Scientist: The target is an SCP2 sterol-binding domain-containing protein from Candidatus Helarchaeota archaeon.

Target sequence: MVDSKKFAVKLLMGAMQYASGQLAEMDDSFKQKLEGIDTVIQWKVEPDGPNSYTVVKNSKIEGKMDAVHDKPTYSIVLKSADVALDLLRGQLDAEKAIADGKMNIVGDLTIAMKQMFILADLGEYLADLTGGG

Starting minibinder: GEEEEEGESEEEEERKKRRRLAAIKGMFKTFYKFIEVLEEYNEKKERVEALKKEGDSKELEIALKELEESEEELIEEVRKITPIIYRLLDRIAQ

The two are predicted to dock like this:
Amino acid sequence: MVDSKKFAVKLLMGAMQYASGQLAEMDDSFKQKLEGIDTVIQWKVEPDGPNSYTVVKNSKIEGKMDAVHDKPTYSIVLKSADVALDLLRGQLDAEKAIADGKMNIVGDLTIAMKQMFILADLGEYLADLTGGG
Amino acid sequence: GEEEEEGESEEEEERKKRRRLAAIKGMFKTFYKFIEVLEEYNEKKERVEALKKEGDSKELEIALKELEESEEELIEEVRKITPIIYRLLDRIAQ
């Protein structure tokens, strides 16, 4: 496959989608933080994908790979596959990435910022893998 | 009694959660390793292509050997991720 980075991004996006759904199911502390949230997060990787969306509703996290939602609450746009890989491996500082133009949030920015704990809690869950070994 | 039995049920539930967490972390560890090896392979491939343009046969010979070793490693990592990918596709399809 000519675009091996795109494949790698899709692989980690699928893994993260699965992990977030499982964490919401089995970790009561995390599940409780999701109460009252009704959000659709569109993930986009420029220039041409992969794209997926995540639905957070009823204290559950579900998603769809290779899909674009009609009305996402917000979209997280990653400017390249390399940026996406850095994010998915816990090697991207989200605030710096936004400031540097590597990552852009489109839509309800206030809701997006309030919900960054989802990424932080997932990162903490995987922290022992990102410290290198 | 029954309190001890419920305590054992809570411990079994905790063990199941730990096993599920470990399986998920194992999946990420395997995927992270695959991506590391993939990136290394791509770097070696680019270096070989650059050296072909320069015509330096000694440095090219070394780079070709490094690329071959990286390719063998990549193939092994592909074999490791393949069954995990099928399980993910099964679960994500719904």
């Amino acid at each position: 496959m000519v675009d091996s980075k795109k494949f790698a991004v899709k692989l980690l996006m699928g893994a993260m989608q699965y992990a977030s759904g499982q964490l919401a199911e089995m970790d009561d502390s995390f599940k409780q933080k999701l109460e009252g949230i009704d959000t659709v997060i569109q993930w986009k990787v420029e220039p041409d994908g992969p794209n997926s969306y995540t639905v957070v509703k009823n204290s559950k996290i579900e998603g769809k790979m290779d899909a674009v939602h009609d009305k996402p609450t917000y979209s997280i746009v990653l400017k390249s596959a390399d940026v996406a890989l850095d994010l998915l491996r816990g090697q991207l500082d989200a605030e710096k990435a936004i400031a540097d133009g590597k990552m852009n949030i489109v839509g309800d920015l206030t809701i997006a910022m309030k919900q960054m704990f989802i990424l932080a809690d997932l990162g903490e869950y995987l922290a022992d893998l990102t410290g290198g070994g | 009694g029954e309190e001890e039995e419920e305590g054992e049920s809570e411990e079994e539930e905790e063990r199941k959660k730990r096993r599920r967490l470990a399986a998920i972390k194992g999946m990420f560890k395997t995927f992270y390793k695959f991506i590391e090896v993939l990136e290394e392979y791509n770097e070696k491939k680019e270096r070989v292509e650059a050296l072909k343009k320069e015509g330096d046969s000694k440095e090219l010979e070394i780079a070709l050997k490094e690329l071959e070793e990286s390719e063998e490693e990549l193939i092994e990592e592909v074999r490791k991720i393949t069954p995990i990918i099928y399980r993910l596709l099964d679960r994500i399809a719904q």

Colleague: All the structures and binding outcomes here are computer predictions, not measurements.

Scientist: With the starting design as the baseline, what do the binder substitutions Y32N and I85K do?

Colleague: Computed binding goes down sharply. In the baseline, Y32 on the first helix lies against target L12, R89 and L129 and hydrogen-bonds to the backbone of target L88. I85, on the second helix, meets target F7 and L11. The variant has no reliable placement, but losing a ring and putting a charge beside hydrophobic residues could both be costly.

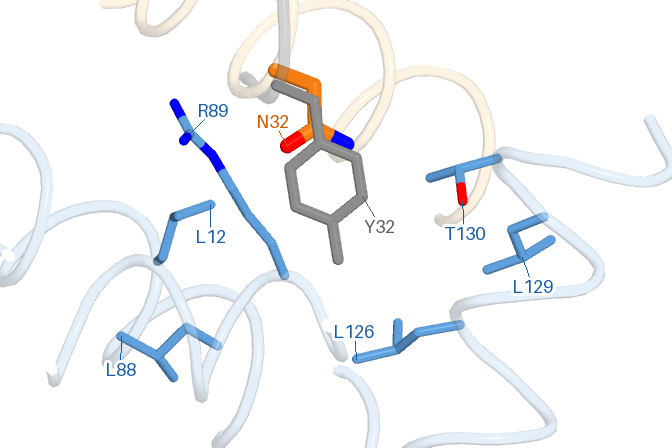
Y32N near target L12, L88, R89 and L129, with the old side chain gray, the new one orange and target residues blue. The close-ups each come from a single predicted structure, whose polar contacts are dashed; the discussion ignores those that don't recur across predictions.

Scientist: What about L21N with I24Y?

Colleague: The predicted effect is strongly negative, and the binder's position becomes uncertain. L21 normally touches target M26 and Y125, while I24 sits among target Y18, A19, Q22 and Y125. Asparagine may be too polar for the first site, or tyrosine too bulky for the second.

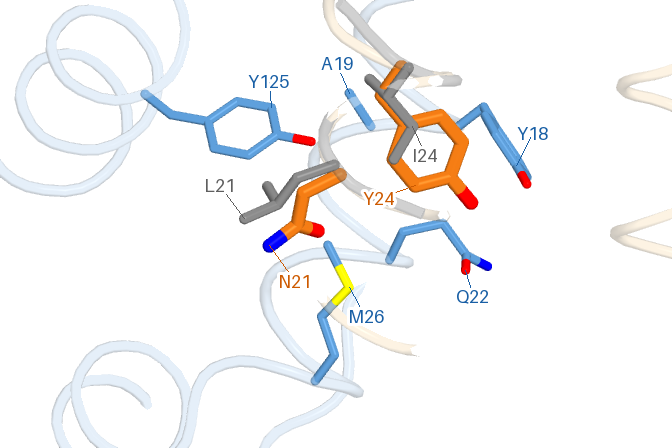
L21N and I24Y, laid onto the baseline pose, near target Y18, A19, Q22, M26 and Y125.

Scientist: And R20Q with Y32H?

Colleague: That pair is predicted to destabilize the complex greatly, leaving no dependable pose. Binder R20 forms a salt bridge with target E25, hydrogen-bonds to Q22 and touches M26. Neutral glutamine cannot make that bridge, and histidine probably lacks tyrosine's reach to the target L88 backbone.

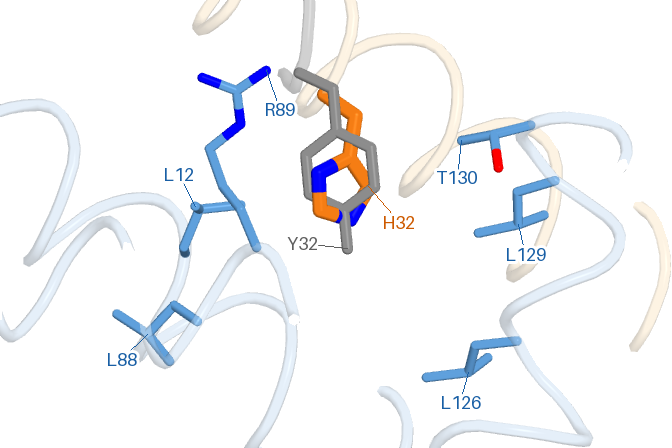
Y32H near target L12, L88, R89 and L129.

Scientist: How does F34K with E39N fare?

Colleague: Computed binding falls a long way, with no clear docking arrangement. Binder F34 rests against target F7 and L11, an oily surface that should suit lysine poorly. E39N also removes the charge that pairs with target R89, so the two effects cannot be separated.

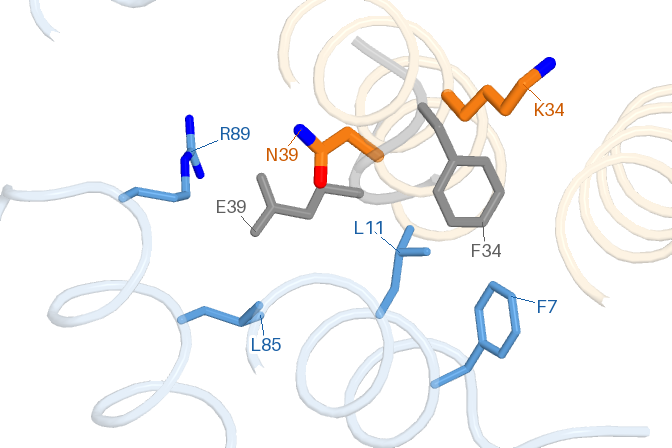
F34K and E39N near target F7, L11, L85 and R89.

Scientist: What happens with K29M and Y32F?

Colleague: The predicted effect is negative. Binder K29 only grazes target L129, whereas M29 contacts T130. F32 keeps target L12 and R89 and trades L129 for T130, but without a hydroxyl it loses the hydrogen bond to the L88 backbone. Binder K25 also loses its salt bridge with target D128. I infer that the added contacts do not repay those polar losses.

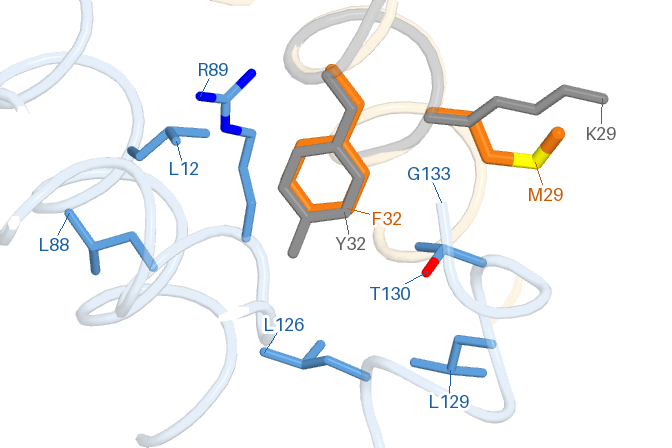
K29M and Y32F near target L12, L88, R89, L129 and T130.

Scientist: Suppose we take M27L and R91M.

Colleague: Computed binding goes down a great deal. Like M27, binder L27 touches target A15. M91 stays against target Y18 but loses arginine's hydrogen bond to it, and binder I81 loses contact with target F7. These modest changes do not fully explain so large a drop.

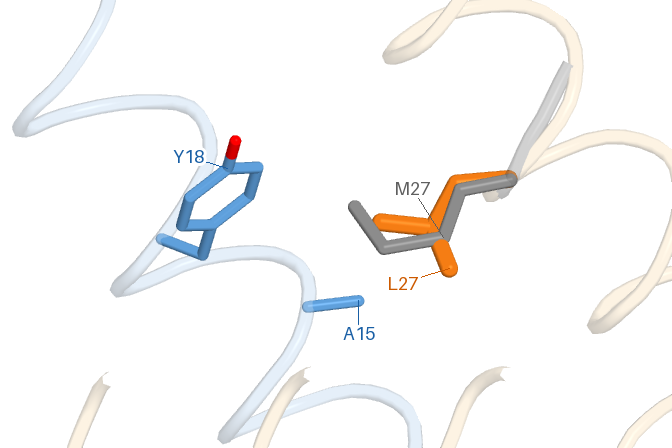
M27L near target A15 and Y18.

Scientist: What do E39Y and N42L do?

Colleague: They are predicted to stabilize the complex, and this variant becomes the baseline. Position 39 gives up its salt bridge with target R89, but the tyrosine lies against target K5 and L85 and hydrogen-bonds to D82. Position 42 exchanges a hydrogen bond to target S4 for contact with K5. Lysine's long carbon chain can support nonpolar neighbors, so broader packing here plausibly outweighs the lost bonds, though neither substitution can take the credit alone.

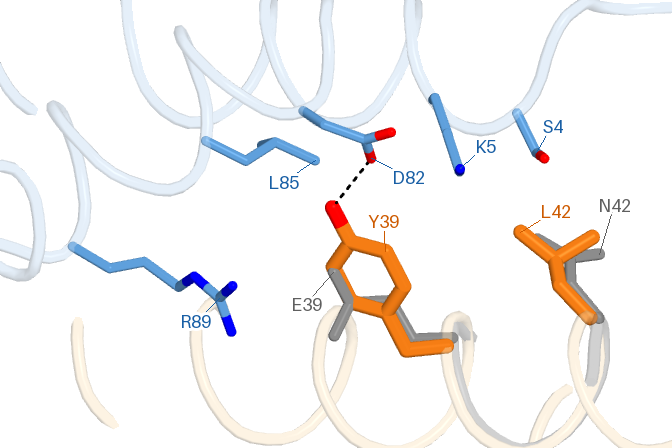
E39Y and N42L near target S4, K5, D82, L85 and R89.

Scientist: On that baseline, what about L42S with I92Y?

Colleague: Computed binding goes down. The small serine only brushes target K5. I92 has no consistent partner in this baseline, while Y92 touches target Y18 and hydrogen-bonds to the backbone at G14 and Y18. Elsewhere, binder F28 and F34 gain target L12 and A8, respectively, but binder I24 and K25 lose target Y125. New hydrogen bonds evidently do not guarantee a better prediction.

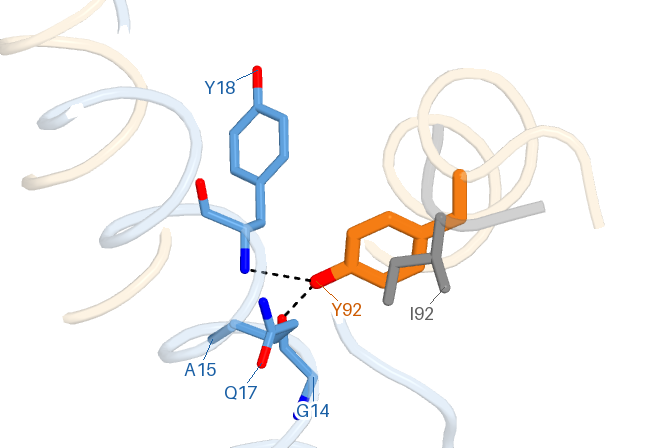
I92Y near target G14, A15, Q17 and Y18.

Scientist: And I24N with Y32W?

Colleague: The predicted effect is large and negative, and the binder cannot be placed reliably. Asparagine brings a polar group to I24's site beside target Y18, A19 and Y125. Tryptophan is wider than Y32 and lacks its hydroxyl, so it may fit poorly between target L12 and R89.

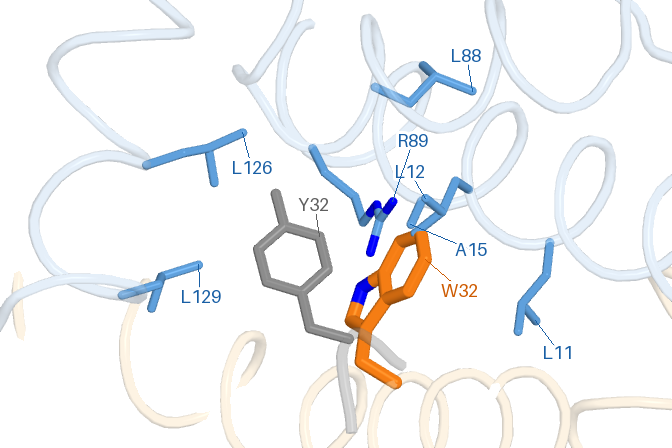
Y32W, laid onto the baseline pose, near target L12, L88, R89 and L129.

Scientist: What if Y32W comes with I35M instead?

Colleague: This too is predicted to destabilize the complex severely, with an uncertain pose. Binder I35 fits among target A8, L12, L85 and R89, where a longer, flexible methionine may settle less well. Tryptophan is common to both variants, which makes it suspect, but it never appears alone.

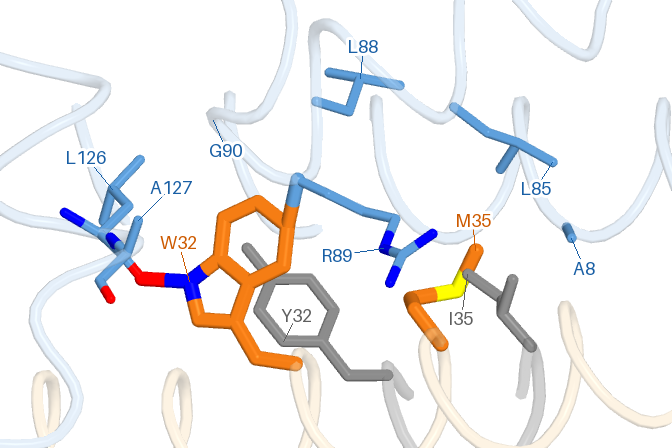
Y32W and I35M near target A8, L85, L88 and R89.

Scientist: How about F28V and R91V?

Colleague: Computed binding drops steeply, and no convincing pose emerges. Binder F28 spans target A15, M16, A19, L126 and L129, a broad hydrophobic hollow that valine is probably too small to fill. Valine at 91 would also have less reach than arginine toward target Y18.

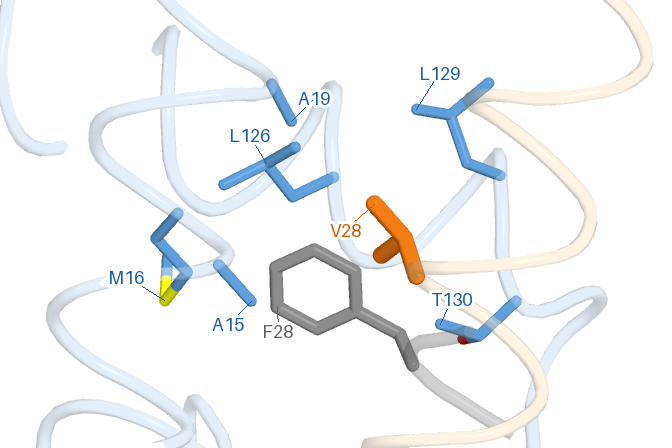
F28V near target A15, M16, A19, L126 and L129.

Scientist: What comes of F34M with I81T?

Colleague: The predicted effect is negative. Binder F34 and I81 both contact target F7, and neither replacement holds on to it. M34 also keeps just a glancing contact with target L11. Binder F28 gains target L12, while binder I24 and K25 lose target Y125. Target F7 seems to favor substantial hydrophobic partners from both helices.

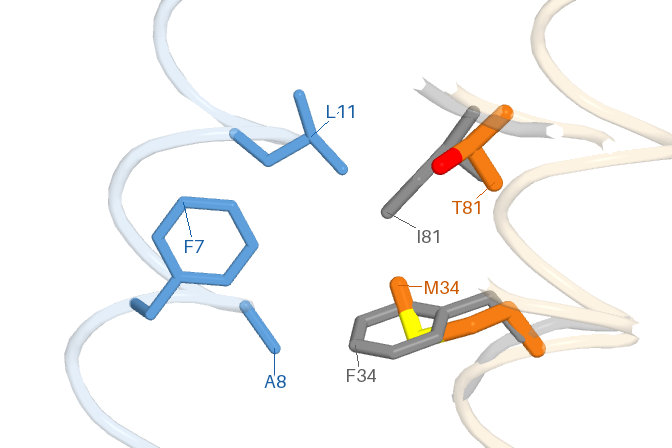
F34M and I81T near target F7, A8 and L11.

Scientist: And I24M with L38V?

Colleague: Computed binding goes down heavily, though both substitutions stay hydrophobic, and the pose is unresolved. Methionine lacks the branching of I24 beside target Y18 and A19, and valine is shorter than L38, which reaches target S4. Shape may matter at either site, but the contacts do not establish why the loss is so large.

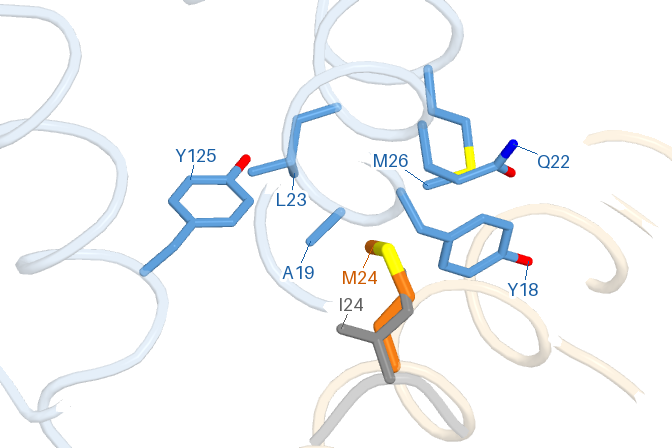
I24M near target Y18, A19, Q22 and Y125.

Scientist: What do F28G and F34I give?

Colleague: A strongly negative predicted effect, without a trustworthy placement. Glycine removes the entire side chain from the hollow around target M16 and L126, and may loosen the binder's helix. Isoleucine at 34 is hydrophobic but lacks the flat ring that meets target F7 and L11.

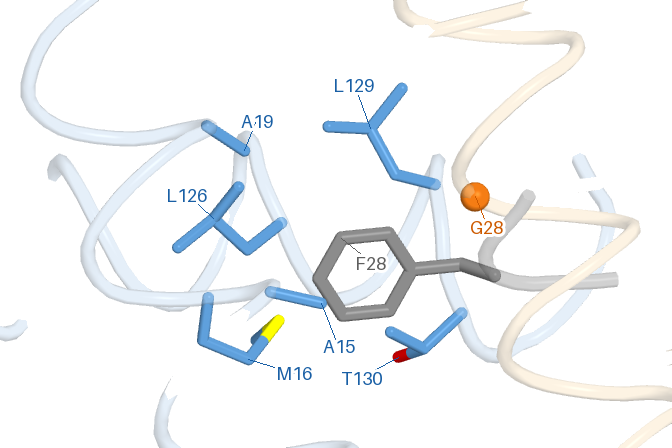
F28G near target A15, M16, A19, L126 and L129.

Scientist: And F28S with L88I?

Colleague: The pair is predicted to destabilize the complex greatly, and the docking is again uncertain. Serine is small and polar, an unlikely match for F28's hydrophobic surroundings. Binder L88 touches target Y18, and isoleucine's different branching might disturb that contact.

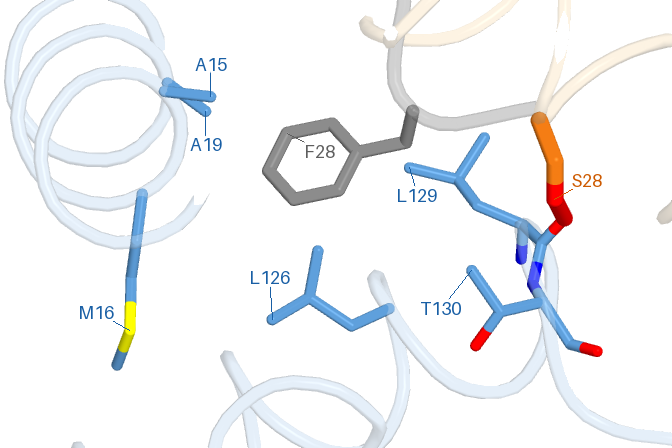
F28S near target A15, M16, A19, L126 and L129.

Scientist: How do M27E and F28L behave?

Colleague: Computed binding falls sharply, with no settled pose. Glutamate puts a charge where M27 touches nonpolar target A15. Leucine preserves hydrophobicity at binder position 28, but may not stretch from target A15 to L126 and L129 as the ring does.

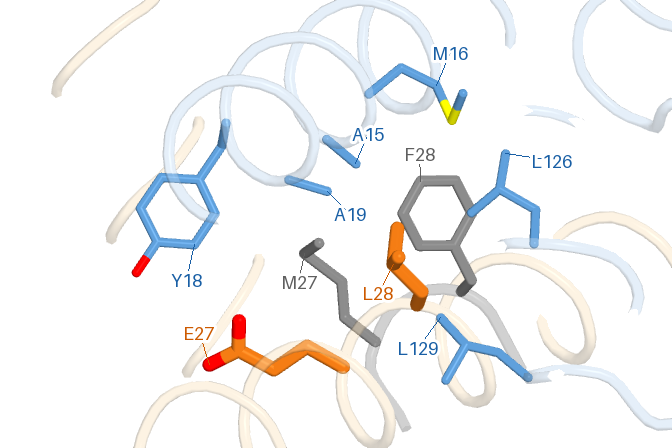
M27E and F28L near target A15, M16, Y18, A19 and L126.

Scientist: What about F28I with I35Y?

Colleague: The predicted effect is very negative, and the binder has no clear placement. Tyrosine could crowd I35's site by target A8 and L12, while isoleucine could underfill F28's. Every variant replacing F28 shows a large predicted loss, which suggests the ring matters, although each carries a second substitution.

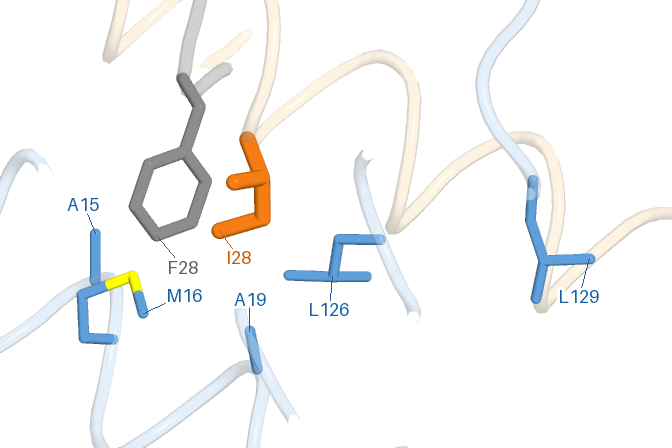
F28I near target A15, M16, A19, L126 and L129.

Scientist: What happens with K17N and I92L?

Colleague: Computed binding goes up, and this becomes the baseline. Binder N17 still touches target M26 but loses lysine's hydrogen bond to its backbone. Where I92 has no consistent contact, L92 meets target G14, Q17 and Y18. Binder Y39 also gains target R89, while binder K25 loses target Y125. Leucine may fit well against the surface that glycine leaves open, though its contribution is not isolated.

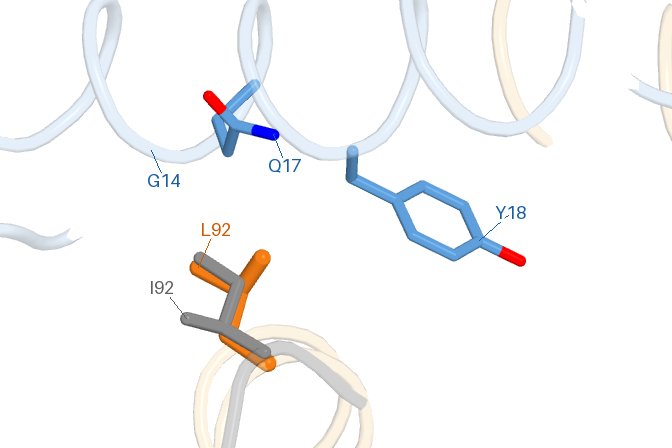
I92L near target G14, Q17 and Y18.

Scientist: And E4T with E5N?

Colleague: Computed binding is essentially unchanged, so the baseline stays. These positions near the binder's N-terminus make no lasting contact with the target before or after. Binder Y39 loses its contact with target R89, with no evident predicted cost.

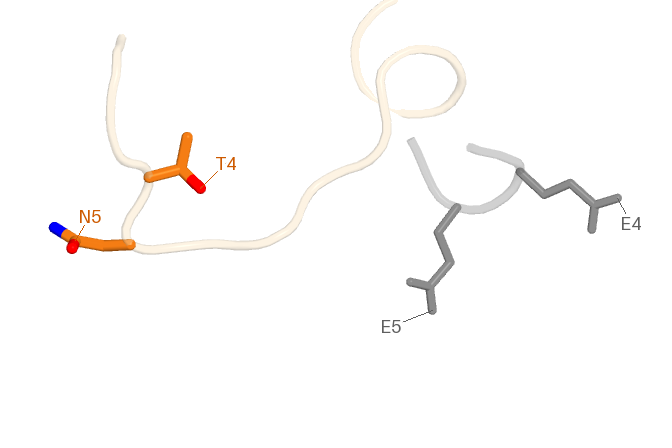
E4T and E5N, with the old binder laid onto the new pose and no target residue near enough to draw.

Scientist: Which design comes out best overall?

Colleague: The one carrying E39Y, N42L, K17N and I92L. Its computed binding is far above the starting design's, and its interface is predicted with confidence.

Its sequence: GEEEEEGESEEEEERKNRRRLAAIKGMFKTFYKFIEVLYEYLEKKERVEALKKEGDSKELEIALKELEESEEELIEEVRKITPIIYRLLDRLAQ

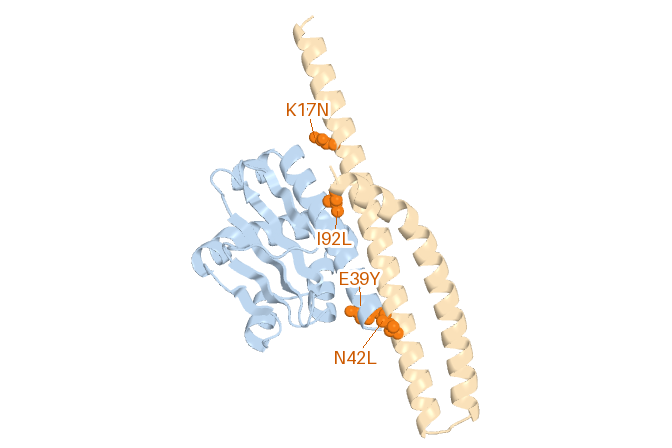
The whole final complex, with the target pale blue, the binder pale orange and side chains that differ from the start as orange spheres.

Scientist: So what does this target want from a binder?

Colleague: The predictions favor a closely fitted hydrophobic face along the binder's first helix. Its aromatic center has F28 in the hollow by target M16 and L126, F31 over target L11, L12 and A15, and F34 against target F7 and L11. Binder Y32 adds both a ring and a hydrogen bond to the target L88 backbone. Around these, the favored designs keep branched I24 and I35, with L21, M27 and L38 extending the nonpolar surface.

On the second helix, they keep I81 and I85 against target F7, with L88, R91 and L92 around target Y18. At the edges, they favor binder Y39 and L42 by target K5, with the tyrosine bonding to target D82, and positive R20 and K25 opposite target E25 and D128.

The predictions argue against shrinking the central rings, putting polar or charged groups on hydrophobic patches, and assuming that a bulkier or similar side chain will fit. Both predicted gains come from adding packing at the edges while leaving the center intact. Since the substitutions all come in pairs, the preference at any single position remains an inference.